The target is a transferrin-binding protein-like solute binding protein from Paracoccus sp.

Target sequence: MACLFVAACGGGGGSSVTPVDPVAPSFNALMAESRAFYGTYAGDGKLSDNLTPQMPVAGNFNYQGTALLWTGDKINNTSLDTPDMDTVVAAGRLSATADIAGNSITGQITDFKSATGQPMVSGSVGVGGTISDNSYIGTPTGQLNIGINRYNVTGGSVIGHFVGDYARGTAGIVAGNLNEGAETFMMTYTGER

Starting binder: MRRRRRRVVLKMRLKFKNKRQREDAYRILKQMIKAFRETRPGAEDYEIEIEESEDGVSLIIRD

Predicted starting complex, target first:
Amino acid sequence: MACLFVAACGGGGGSSVTPVDPVAPSFNALMAESRAFYGTYAGDGKLSDNLTPQMPVAGNFNYQGTALLWTGDKINNTSLDTPDMDTVVAAGRLSATADIAGNSITGQITDFKSATGQPMVSGSVGVGGTISDNSYIGTPTGQLNIGINRYNVTGGSVIGHFVGDYARGTAGIVAGNLNEGAETFMMTYTGER
Amino acid sequence: MRRRRRRVVLKMRLKFKNKRQREDAYRILKQMIKAFRETRPGAEDYEIEIEESEDGVSLIIRD
Repeated sequence: MACLFVAACGGGGGSSVTPVDPVAPSFNALMAESRAFYGTYAGDGKLSDNLTPQMPVAGNFNYQGTALLWTGDKINNTSLDTPDMDTVVAAGRLSATADIAGNSITGQITDFKSATGQPMVSGSVGVGGTISDNSYIGTPTGQLNIGINRYNVTGGSVIGHFVGDYARGTAGIVAGNLNEGAETFMMTYTGER
Repeated sequence: MRRRRRRVVLKMRLKFKNKRQREDAYRILKQMIKAFRETRPGAEDYEIEIEESEDGVSLIIRD
């Protein structure tokens, strides 16, 4: 997969750009990918109407996707089914792996890009949990840097689901404390295999 | 005979140091309870416990 490491969307033209950093899609690109997921898995309805009806009995599934971050007063705009995309503080990249027979899914959200007018965000948030039927629950982990502040994730919960046939997608909602309440956050994430 | 029903299915604790942070924590708990209920069959049968202490609040949901 050499093109994943060499800005292969690129090459050559113009002002010498390919993506300047192959791990840094723009905020707008992440938002467009998120909207496309909702178009595919919710259509005109809700993601919760499209939970996987029959889970595979086994498999190791790798999901790639996006995540949306809300902080402060904007946490009221968090919804797994109908997130308010206009109030997102930052978007990130989701990567997760499910071990279906082992009843676990583990993922990380990284590579944050902030919406216009919002502080820079960086860090890594761990998500996932123990699978039961088409759902999973876990505890978020990791770190978020927001502007000049460095925060540890110090509490919270992850509620996730598999969506579409044969667990083709996954989506979840995350809430937590940063530095024991100094800041709070909520996220949604979506991914497909 | 009453059945034993107390398997914890969700547990989270949010800390706070002042009134604003406490309000933020409760807002998050409300959103998580809503999210839990919207996507689970039989969600009304779960026992939901909110336990506040001096420096934080916990949400515990039991089957």

All structures and binding effects here are model predictions, and experiments might show something different.

## Variant 1: M12→Q

M12→Q, in the binder's first strand, is predicted to bind far worse than the starting design, our first baseline. Glutamine keeps methionine's contacts with target G156 and S157 and adds a hydrogen bond to S157, while binder T39 loses its bond to target H161. The new bond probably cannot repay the cost of burying a polar amide.

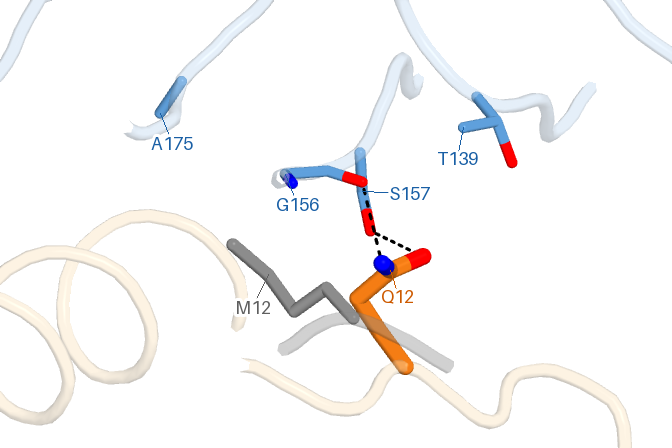
M12→Q beside target G156, S157 and A175, with the old side chain gray, the new one orange and target residues blue. Throughout, dashed lines are the polar contacts of just the one model drawn; the text counts only contacts that most of the models share.

## Variant 2: D24→I

D24→I, in the first helix, ranks better and becomes the baseline. Aspartate only grazes target I75 and T184, whereas isoleucine rests against G72 and I75, suggesting that this patch prefers a nonpolar partner. Binder R20 also gains a salt bridge to target D73, although binder Q21, A35 and T39 lose contacts.

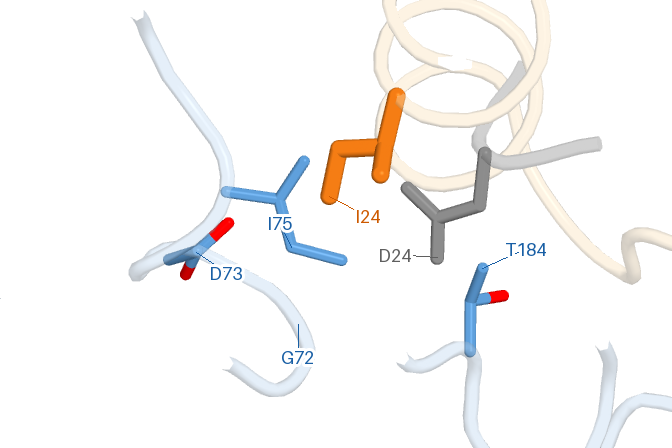
D24→I with target G72, D73, I75 and T184.

## Variant 3: M12→S

M12→S is expected to hurt badly. Serine hydrogen-bonds to target S157 but gives up methionine's packing against G156, S157 and A175. Again, a polar bond seems a poor substitute for nonpolar contact here.

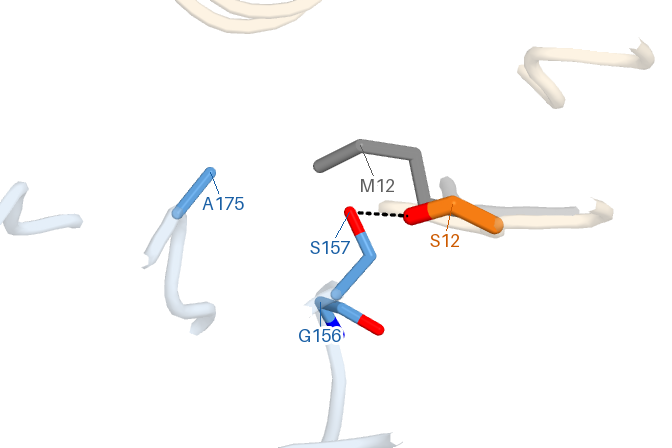
M12→S beside target G156, S157 and A175.

## Variant 4: I24→L

With I24→L the design ranks worse, so isoleucine stays. Leucine retains contact with target I75 but loses G72, while binder Q31 gains a hydrogen bond to the backbone of target N76. These side chains are equal in size, so the position of the branch probably matters.

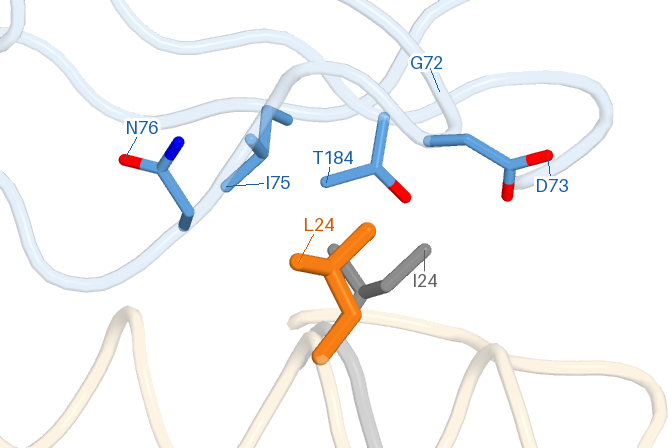
I24→L among target G72, I75, N76 and T184.

## Variant 5: P41→L

P41→L, in the loop after the helix, leaves predicted binding about the same and is not kept. Proline has no lasting target contact, while leucine reaches S135 and I137. Neighboring contacts appear too, including a salt bridge from binder R40 to target D133, yet these additions bring no evident benefit.

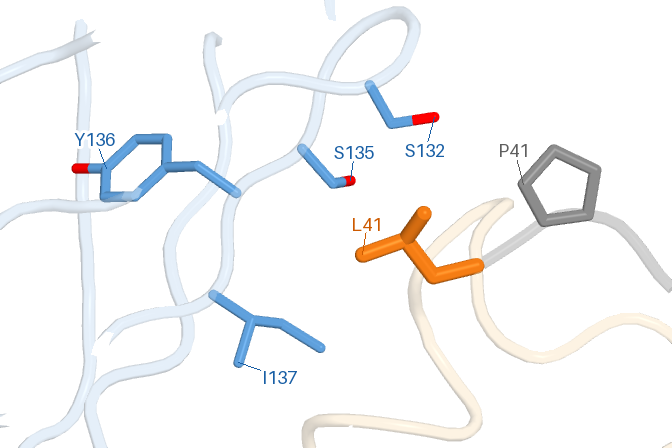
P41→L near target S135 and I137, with the old binder laid onto the new pose.

## Variant 6: R13→V

The strand mutation R13→V ranks level with the baseline, which stands. Either side chain only brushes target G155, G156 and N177, which may explain the tolerance, even though binder K15 loses its salt bridge to target E180.

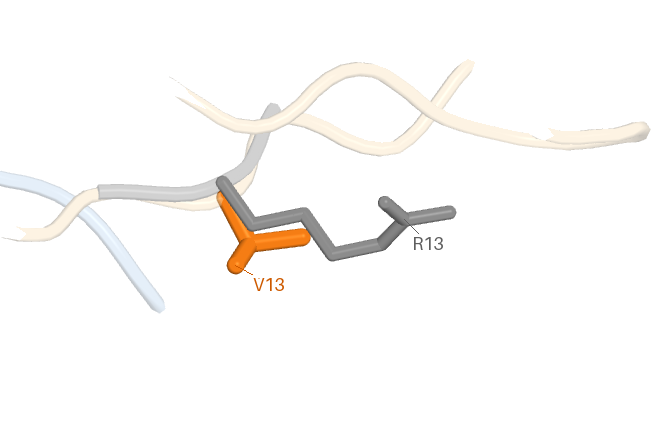
R13→V, with no target residue near enough to draw.

## Variant 7: R40→L

R40→L is predicted to destabilize the complex greatly. This loop arginine skims target S132, S135 and I137; leucine instead leans on H161, and binder Q31 gains a hydrogen bond to the backbone of target T78. The contacts do not explain so large a setback.

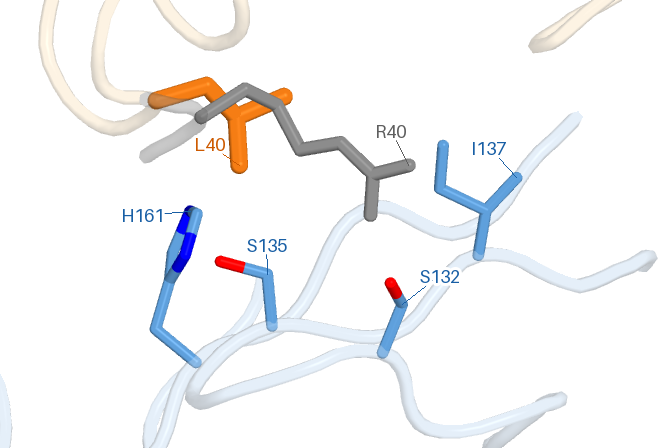
R40→L with target S132, S135, I137 and H161.

## Variant 8: M12→F

By the model, M12→F makes the design much less likely to bind. Phenylalanine still meets target G156 and S157 but loses A175. Being hydrophobic is apparently insufficient: a rigid ring may fit poorly where flexible methionine can settle.

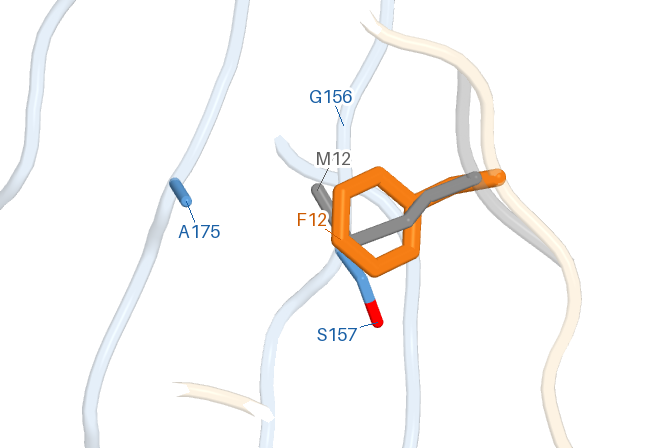
M12→F beside target G156, S157 and A175.

## Variant 9: K17→A

K17→A, in the loop before the helix, makes little difference to the ranking and is set aside. Lysine makes only glancing contact with target G181 and A182, and alanine has no steady partner, so there is probably little to lose.

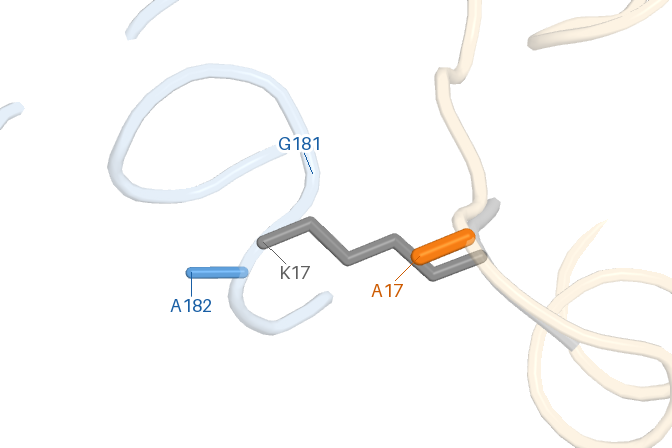
K17→A near target G181 and A182.

## Variant 10: L14→Y

L14→Y ranks far worse. The strand leucine lies against target G176, but with tyrosine the model cannot place the binder reliably. Glycine lets a partner approach the backbone closely, and a larger ring may disrupt that snug fit.

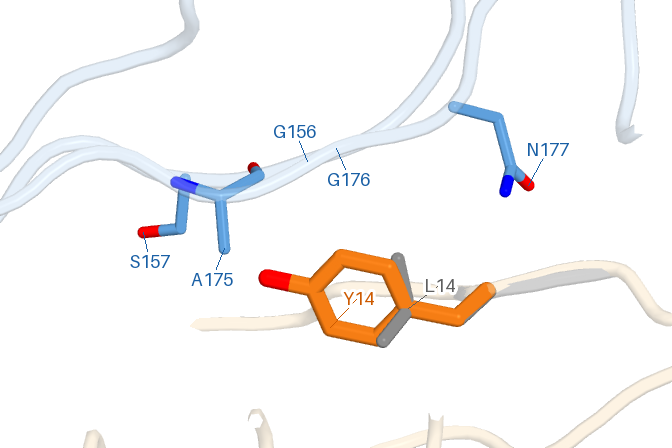
L14→Y laid onto the earlier design's pose, near target A175, G176 and N177.

## Variant 11: A35→E

The helix mutation A35→E is expected to help and joins the baseline. Alanine scarcely reaches target I159 and I173, while glutamate extends to L80 and I173. Its added reach may outweigh repulsion from nearby target D81. Binder R13 also gains a backbone-to-backbone hydrogen bond with target G155, and binder P41 meets target D133.

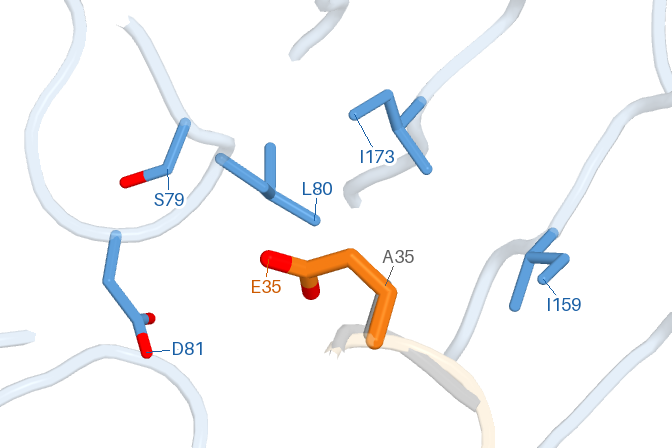
A35→E among target L80, D81, I159 and I173.

## Variant 12: K11→L/Q31→I/T39→V

K11→L/Q31→I/T39→V is predicted to bind about as well as the baseline and is not adopted. Strand position 11 remains peripheral, and helix position 31 keeps its contact with target M186. Valine at 39 stays against target H161 while trading L51 for S135. The mutations could each be neutral, or their effects could cancel.

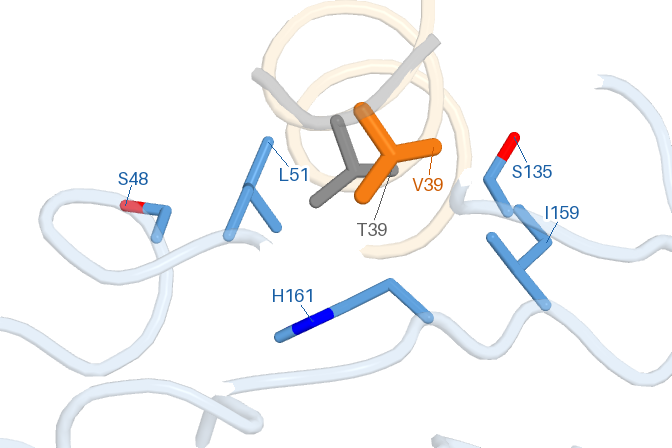
T39→V with target S48, L51, S135 and H161.

## Variant 13: I24→R/R27→E/I28→F

Together, I24→R/R27→E/I28→F are expected to hurt severely, and no dependable binding arrangement emerges. In the baseline, both helix isoleucines contact target I75 and T184, and binder R27 hydrogen-bonds to that I75's backbone. Added charge, a lost hydrogen-bond donor or extra bulk could each be responsible.

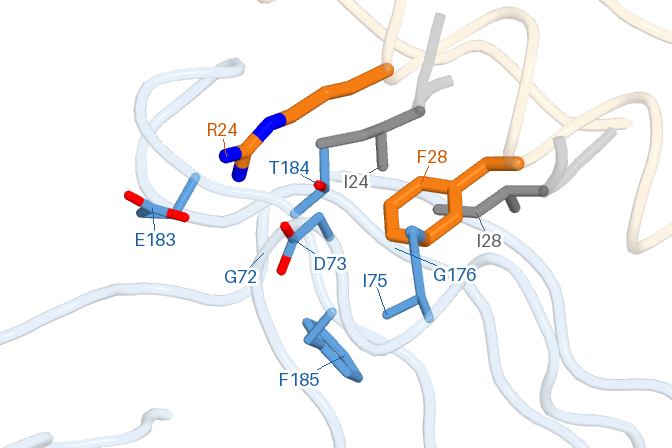
I24→R and I28→F near target G72, I75 and T184.

## Variant 14: I24→R

I24→R alone also ranks far worse. Isoleucine's contacts with target G72, I75 and T184 vanish, and arginine finds no steady replacement. The binder shifts, losing contacts made by its Q21, R27 and Q31. This mutation could account for the preceding result, though that does not show the other two to be harmless.

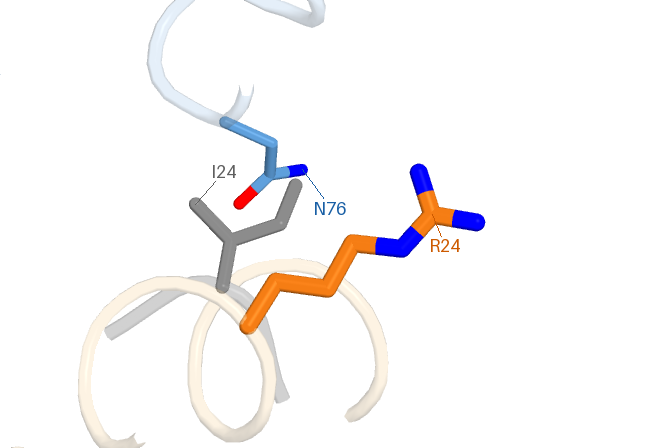
I24→R near target N76, with the old binder laid onto the new pose.

## Variant 15: L14→Y/R20→V/R27→K

L14→Y/R20→V/R27→K is far less likely to bind, by the model, and its placement is uncertain. Valine cannot preserve binder R20's salt bridge to target D73, and lysine may not reproduce R27's bond to the target backbone. Still, L14→Y is damaging on its own and may be explanation enough.

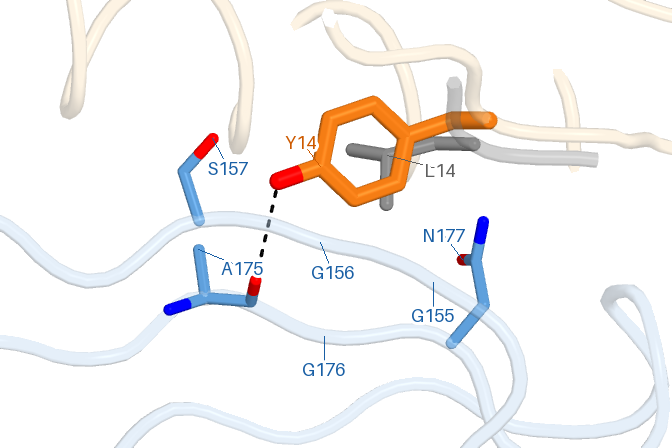
L14→Y beside target A175, G176 and N177.

## Variant 16: M12→L/I28→V/R40→I

M12→L/I28→V/R40→I is predicted to stabilize the complex, and all three mutations enter the baseline. Leucine at 12 preserves contact with target G156, S157 and A175, as valine at 28 does with target I75, T184 and M186. Isoleucine at 40 replaces arginine's glancing contacts with packing against target I137 and I159.

Nearby, binder F36 gains contact with target I159, while binder E35 and T39 hydrogen-bond to the target's L80 backbone and H161, respectively. Better coverage of this hydrophobic patch is a plausible reason, but no mutation can be credited individually. Given the result of R40→L, nonpolar character at 40 cannot be the whole story.

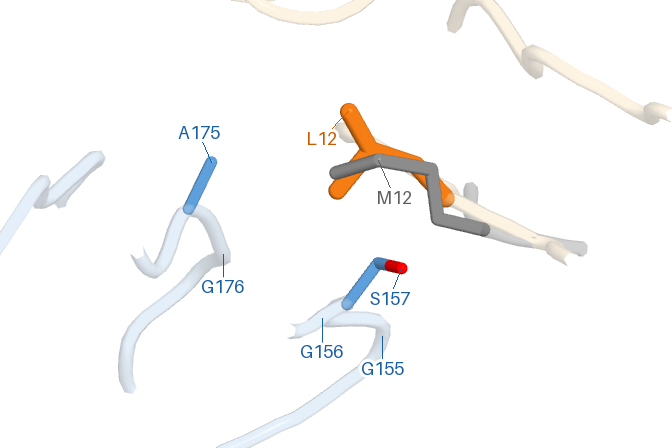
M12→L beside target G156, S157 and A175.

## Variant 17: F16→I

The loop mutation F16→I is predicted to bind much worse and is dropped. Phenylalanine only grazes target G181, and isoleucine is similarly loose near N177, G181 and T184. Although some contacts form elsewhere, binder V28 loses target T184 and binder F36 loses target I137. The ring may support the binder's own shape, since its direct contacts do not explain the result.

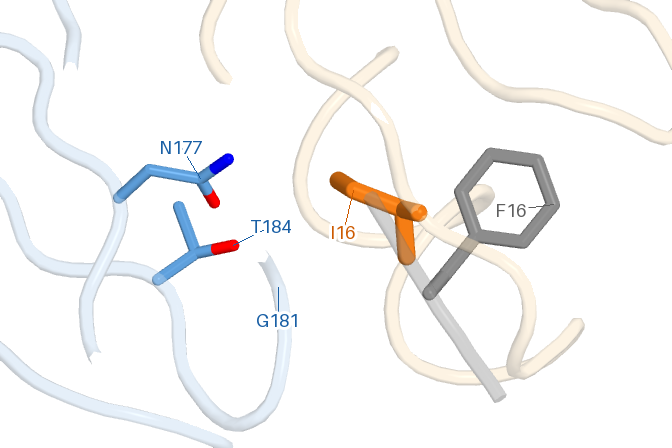
F16→I near target N177, G181 and T184.

## What this target wants

The best design is variant 16, which carries M12→L/D24→I/I28→V/A35→E/R40→I. It ranks far better than the start, and its interface is predicted with confidence.

Final binder: MRRRRRRVVLKLRLKFKNKRQREIAYRVLKQMIKEFRETIPGAEDYEIEIEESEDGVSLIIRD

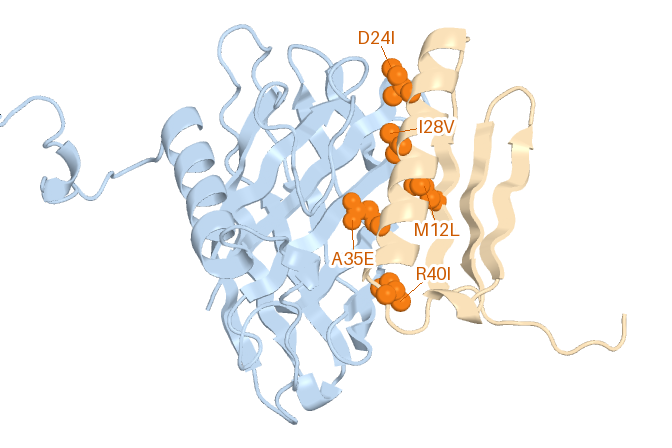
The final complex, with the target pale blue, the binder pale orange and side chains that differ from the start as orange spheres.

Along the binder's strand, the predictions favor medium-sized, nonaromatic hydrophobic side chains: methionine or leucine at 12 and leucine at 14, lying over the target's small G156, S157, A175 and G176. Hydrogen bonds from binder R13 and K15 to target G155 and N177 accompany this packing.

On the helix, they favor isoleucine at 24 and an aliphatic residue at 28 against target I75 and T184, with glutamate preferred to alanine at 35. Binder L10, M32, F36 and I40 cover the patch around target I137 and I159, and salt bridges join binder K15 and R20 to target E180 and D73, though none of these contributions is isolated.

The predictions argue against polar or aromatic residues at 12, tyrosine at 14, charge or leucine at 24, leucine as a lone change at 40, and replacing F16 with isoleucine. Overall, they favor nonpolar side chains whose shape suits each site over simply adding bulk or hydrogen bonds.